# Fitting a nanobody around a loop proline

A proline sits in a loop of the DUF5666 domain-containing protein from a Verrucomicrobiota bacterium. Its nonpolar ring belongs to a site that also includes glutamates, lysines and small hydrophobic residues, many of them on strands.

The target sequence: MTTRALIFASAFCLTTLAFAQPTTNSPDPAAGAEMTGTIKEYTAGSALVLETLAPSEPVQFKLSKNVTYADKDGKTIEAAGLTMNQKVRVHYTKVGGDNVADKVTLIGN

The starting nanobody: DVQLQASGGGSVQAGGSLRLSCVASQNIDSFAVMGWYRQVPGSQRERVALIYKRGTDYAGSVEGRFTISRDNAKNSIYLQMNNLKPEDSAVYYCRALSFSSYWGQGTQVTVSS

Folding the sequences together gives this model.
Amino acid sequence: MTTRALIFASAFCLTTLAFAQPTTNSPDPAAGAEMTGTIKEYTAGSALVLETLAPSEPVQFKLSKNVTYADKDGKTIEAAGLTMNQKVRVHYTKVGGDNVADKVTLIGN
Amino acid sequence: DVQLQASGGGSVQAGGSLRLSCVASQNIDSFAVMGWYRQVPGSQRERVALIYKRGTDYAGSVEGRFTISRDNAKNSIYLQMNNLKPEDSAVYYCRALSFSSYWGQGTQVTVSS
């Protein structure tokens, strides 16, 4: 990921931005939230449903195009490494009312 | 705009059976989870049964007596309630979950001893 795509051009001489519209690095902590739960449904590249702990309720996430996965030691793993009934921590943001996950970390099983 | 129509409630003696139905206004394949909740006046709405694409979950108090099922062709889910007890008396609500939660109108179940 490079932030060198300086924010879409010199036409912004007045307001140019540190906006590279990067393909995504992780958002700032203030922009995201985390949720812990057990995987109840999983479609790689598409969607993840967790059952949360208290109260025990289902929550659905869209998987961002650039979502990453990690094991409990922080090592990057493939999407195929997620299975039903695994306990995970999901980092996500709200986009248009949707929960969009950009990182899923295994935390127990 | 999702509409859920619950039906099948009624009065029954303890030990009897009822079957609740919930019809959705759209294809239920689009929901990650559907299910039934119930509420007694003065209490919080409680989960009864959930159905996922690949599994089901039940509240402990109804497991073995209630069965949730789905029929995609009819855009419906059902709750078969057997061996009903007075404690099962409540208003039952159908729920569908995508990224938002959608609720049906309640249907009353009354179980007499």

All structures and binding changes described here are computational predictions, not experimental observations. Residues are numbered sequentially along each chain, without an antibody numbering scheme.

At the start, binder V33, L50 and L97 surround that proline, target P58. Each variant is built from and compared with the best design so far, called the reference, and its substitutions are kept only if it ranks higher.

## L97N

L97N, in CDR3, ranks lower than the starting design. The leucine rests against target P58, while the asparagine variant cannot be placed reliably. A polar amide is probably a poor partner for the proline ring.

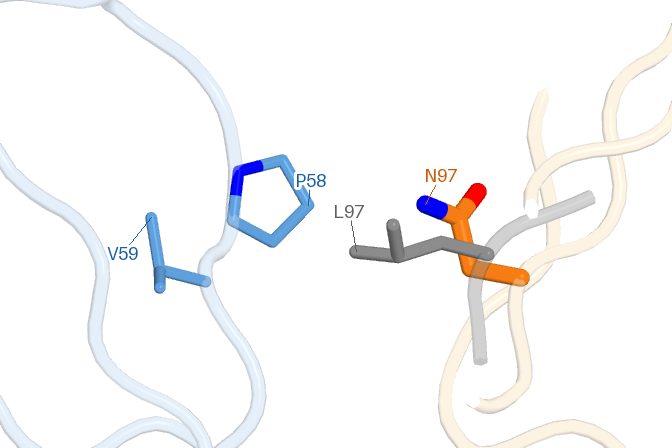
L97N near target P58 and V59, with the old side chain gray, the new one orange and target residues blue. Each close-up shows one of several predicted models, with close polar atoms joined by dashes; some don't hold up in repeat predictions, and the text doesn't count them.

## Y52S + F99V

Y52S + F99V is predicted to impair binding severely. In the reference, Y52 in CDR2 lies against target K40 and E41, and F99 in CDR3 covers target Q60, F61, K62 and D98. Removing both rings leaves no convincing binding geometry, though their separate effects are unknown.

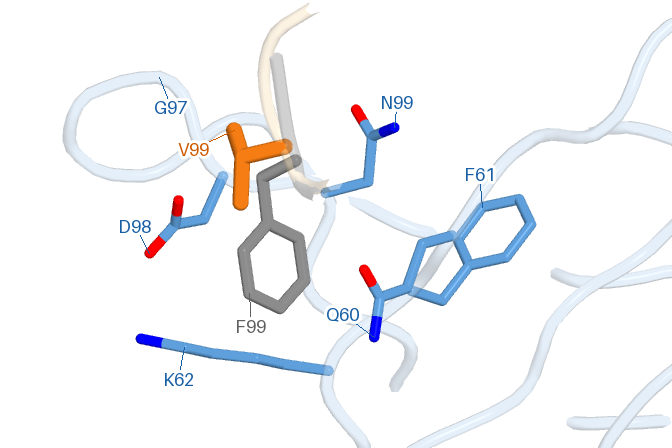
F99V overlaid on the earlier pose, near target Q60, F61, K62 and D98.

## R54K

R54K leaves the ranking about the same. Either CDR2 residue hydrogen-bonds to target E41 through its own backbone, which may explain why the side chain matters little.

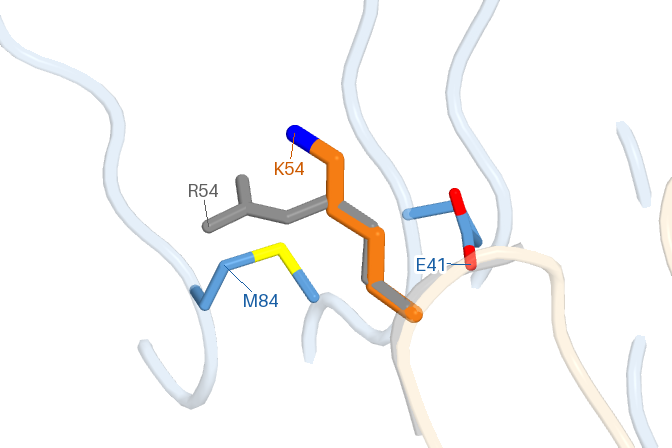
R54K beside target E41 and M84.

## A32N + Y52I

With A32N + Y52I, the modelled interaction gets weaker. The reference has A32 in CDR1 touching target Q60 and the binder's Y52 against target K40 and E41, but the variant's placement is uncertain. The added polarity, the lost ring or both could be responsible.

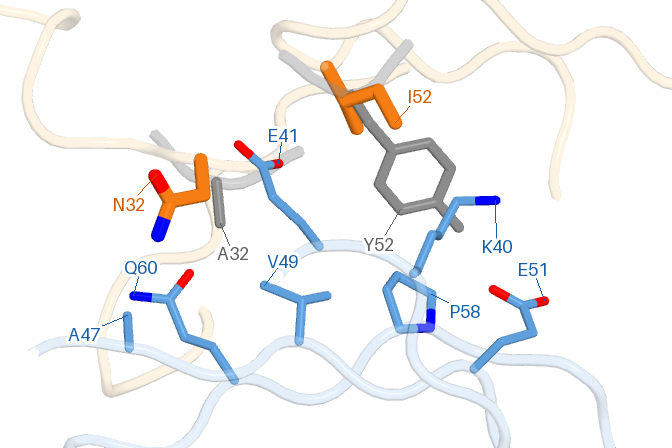
A32N + Y52I near target K40, E41, P58 and Q60.

## R54H

R54H ranks about level with the reference. Histidine keeps the backbone hydrogen bond to target E41 and adds side-chain bonding and packing there. These extra contacts bring no evident gain, so arginine stays.

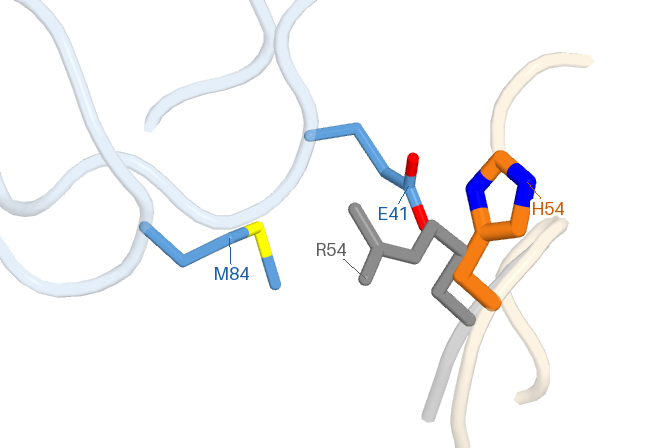
R54H beside target E41 and M84.

## A32F

A32F ranks higher and becomes the reference. Alanine reaches only target Q60, whereas phenylalanine also covers target A47 and V49, and burying this nonpolar patch plausibly helps.

Elsewhere, binder L97 and the backbone of binder S98 pick up target Q60, while binder F99 shifts its packing from target Q60 to A47. The gain comes despite losing the salt bridge from binder R47 to target E51 and the backbone bond from binder R54 to target E41.

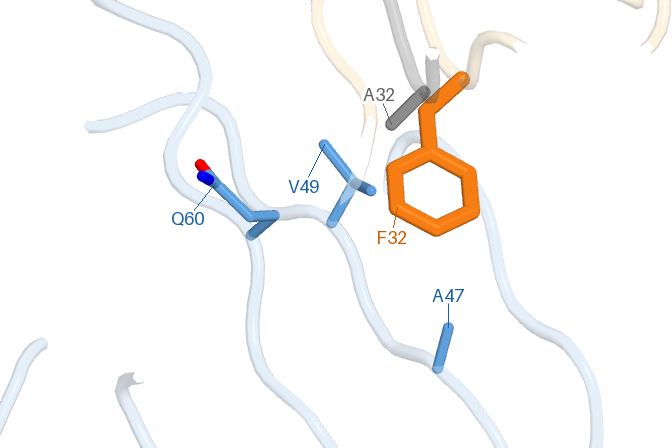
A32F with target A47, V49 and Q60.

## K53S

Predicted binding is essentially unchanged by K53S, in CDR2. Serine trades lysine's packing against target E41 for a hydrogen bond, and the backbone bond to that glutamate persists. The exchange appears even.

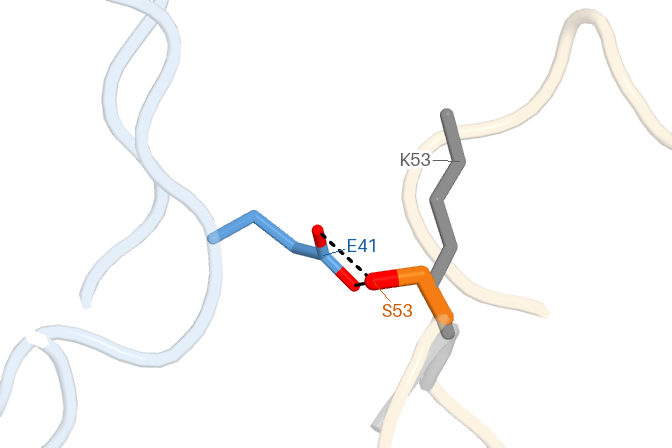
K53S beside target E41.

## Y52V + S98N

Y52V + S98N ranks far lower. In the reference, binder Y52 leans on target K40 and E41, and S98 in CDR3 makes a backbone bond to target Q60. The variant yields no dependable complex. Losing the tyrosine is again a suspect, but the asparagine may contribute.

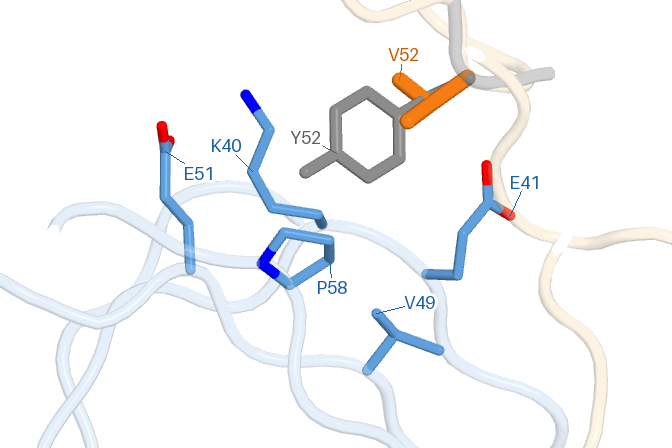
Y52V overlaid on the earlier pose, near target K40, E41, E51 and P58.

## D57S

D57S, in CDR2, is predicted to improve binding and is carried forward. Aspartate forms a salt bridge with target K40 but also sits close to the negative charge of target E51. Serine gives up the bridge and hydrogen-bonds to that glutamate, as binder Y52 now does too. Replacing repulsion with hydrogen bonds seems worth more than the ion pair.

Binder R47 also gains contact with target S56, while binder F99 loses target F61.

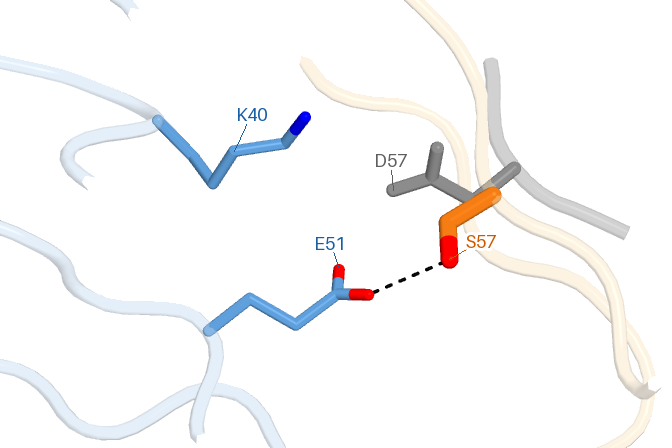
D57S with target K40 and E51.

## R95Y + F99W

The modelled interaction gets stronger with R95Y + F99W, and both CDR3 substitutions join the reference. Tyrosine exchanges arginine's salt bridge to target E57 for packing against target E57 and P58. Tryptophan retains phenylalanine's contacts with target A47 and K62 and its backbone bond to target Q60, and adds packing against target Q60 and F61.

In the binder framework, Y37 moves its hydrogen bond from target E57 to the backbone of target S56, and R47 bonds to the backbone of target T52. Broader aromatic coverage may explain the gain, but neither substitution can be credited alone.

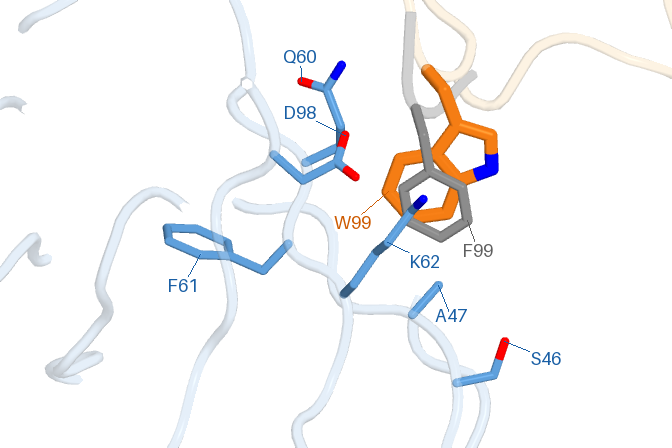
F99W with target A47, Q60, F61 and K62.

## L97H

L97H ranks lower. Leucine fits against target P58 and Q60, while histidine only grazes target E57 and P58. Binder S98 loses its backbone bond to target Q60, and binder F32 and W99 both leave target A47. New hydrogen bonds elsewhere, to target E41 and E57, apparently cannot offset the looser fit.

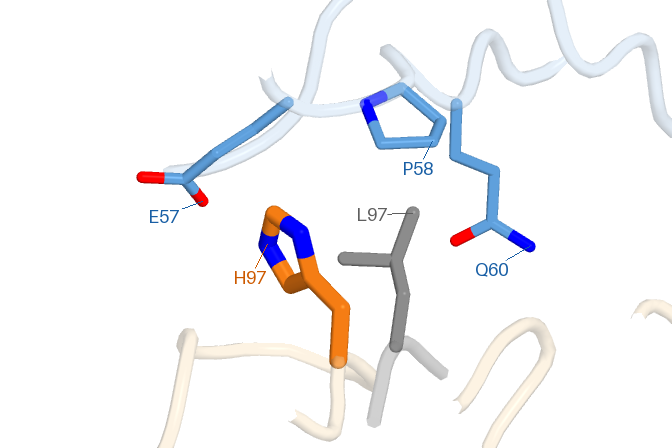
L97H near target E57, P58 and Q60.

## Y52D

Y52D makes the modelled interaction much weaker. By now the tyrosine lies against target K40 and P58 and hydrogen-bonds to target E51. With aspartate, no reliable placement emerges, probably because the ring is gone and a negative charge approaches the target's glutamates.

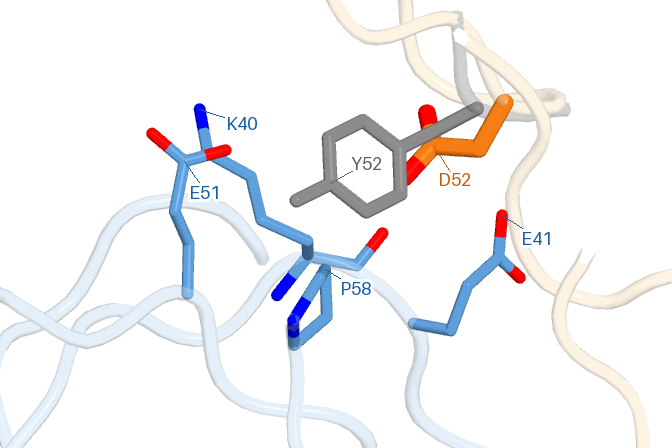
Y52D overlaid on the earlier pose, near target K40, E41, E51 and P58.

## F32V

F32V ranks roughly the same, so phenylalanine stays. Valine holds target V49 and Q60 but misses target A47, and binder L97 and S98 lose their contacts with target Q60. A smaller hydrophobic side chain seems sufficient in this background.

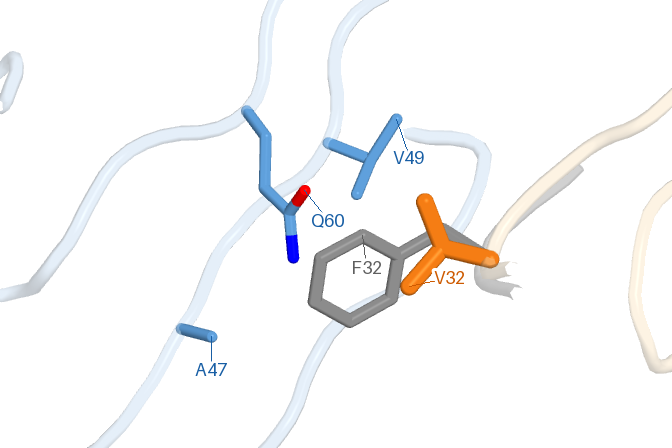
F32V with target A47, V49 and Q60.

## S100D

S100D has little effect on predicted binding. Both serine and aspartate merely brush target Q60, suggesting that this CDR3 position lies at the interface's edge.

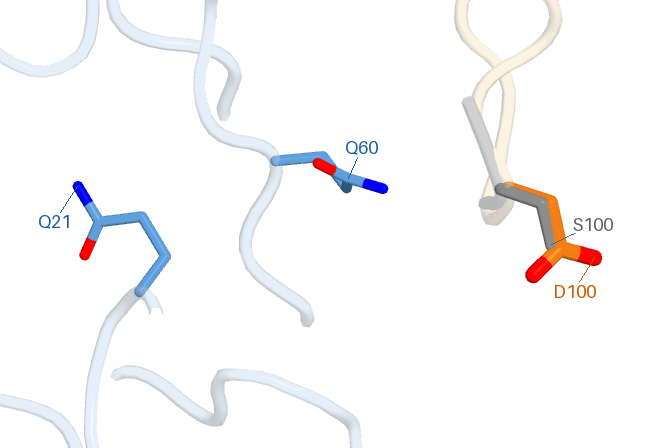
S100D near target Q21 and Q60.

## W99V

W99V is predicted to impair binding. Tryptophan spans target A47, Q60, F61 and K62, whereas valine makes no lasting contact, and binder L97 and S98 also let go of target Q60. Valine is probably too short to cover this strand surface.

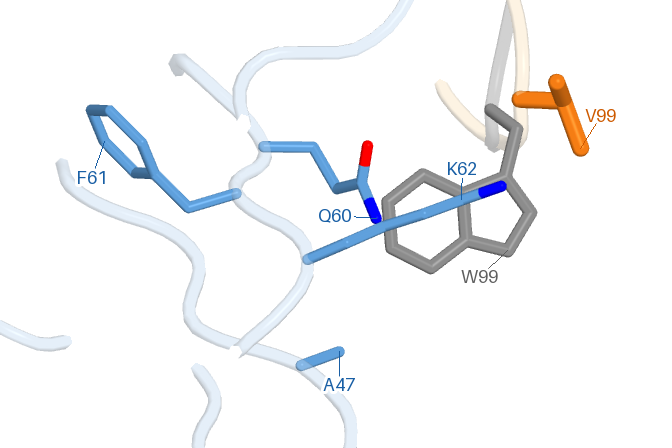
W99V with target A47, Q60, F61 and K62.

## Y52K

Y52K ranks far lower. Tyrosine's contacts with target K40, P58 and E51 give way to an uncertain binding geometry. Lysine might be repelled by target K40, but since both charges fare badly here, the missing ring and hydroxyl offer a simpler explanation.

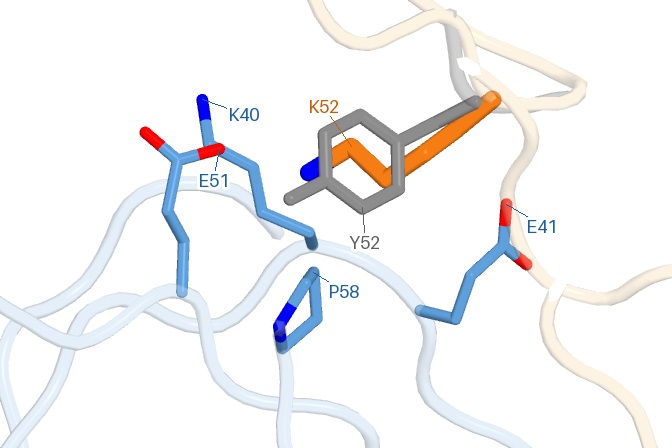
Y52K overlaid on the earlier pose, near target K40, E41, E51 and P58.

## L97F + S100P

With L97F + S100P, the modelled interaction weakens sharply. Phenylalanine loses leucine's hold on target P58 and only skims target Q60, while proline loses serine's faint contact with that glutamine. Binder F32 leaves target A47 and V49, and binder S98 loses its backbone bond, although binder Y95 and S101 gain hydrogen bonds to target E57. Either the bulkier ring or proline's constrained backbone could be distorting CDR3.

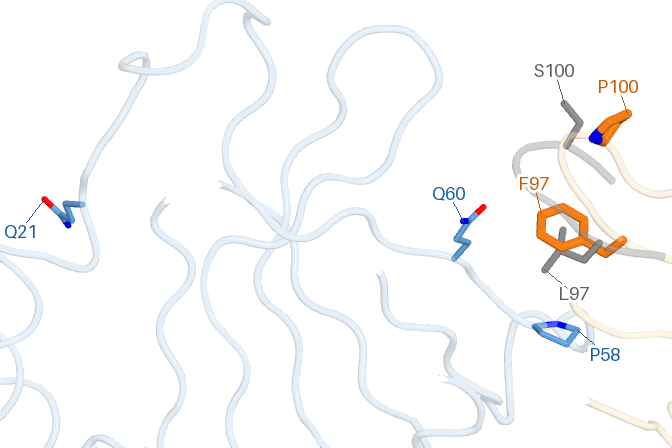
L97F + S100P near target Q21, P58 and Q60.

## A32F + D57S + R95Y + F99W

The best design carries A32F + D57S + R95Y + F99W. It ranks far higher than the start, and its interface is predicted with confidence.

Its sequence: DVQLQASGGGSVQAGGSLRLSCVASQNIDSFFVMGWYRQVPGSQRERVALIYKRGTSYAGSVEGRFTISRDNAKNSIYLQMNNLKPEDSAVYYCYALSWSSYWGQGTQVTVSS

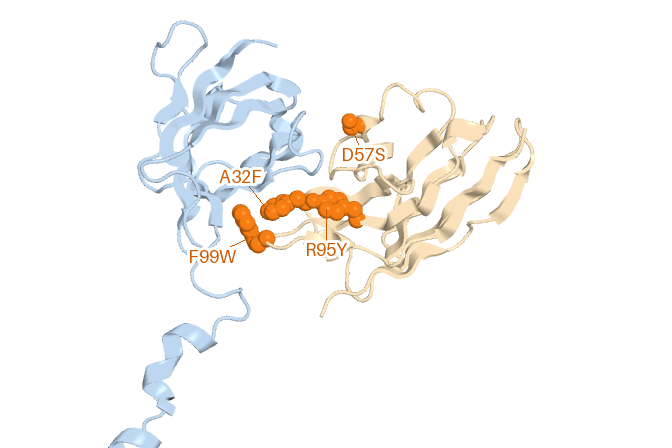
The final complex, with the target pale blue, the binder pale orange and side chains that differ from the start as orange spheres.

## What this target wants

The predictions favor close packing around target P58, supplied by binder V33, L50, Y52, Y95 and L97. Leucine suits binder position 97 better than asparagine or histidine. Tyrosine at binder position 52 combines packing with a hydrogen bond to target E51, and every variant lacking it ranks lower.

Along the target's strands, they favor a hydrophobic residue at binder position 32 that reaches target V49, and a large aromatic at binder position 99 covering target Q60 to K62. Beside target E51, neutral serine at binder position 57 is preferred to aspartate. Binder positions 53, 54 and 100 tolerate the single substitutions tried.

The changes to avoid, on these predictions, are placing an acid near target E51, replacing binder Y52, making binder position 97 polar and shrinking binder position 99.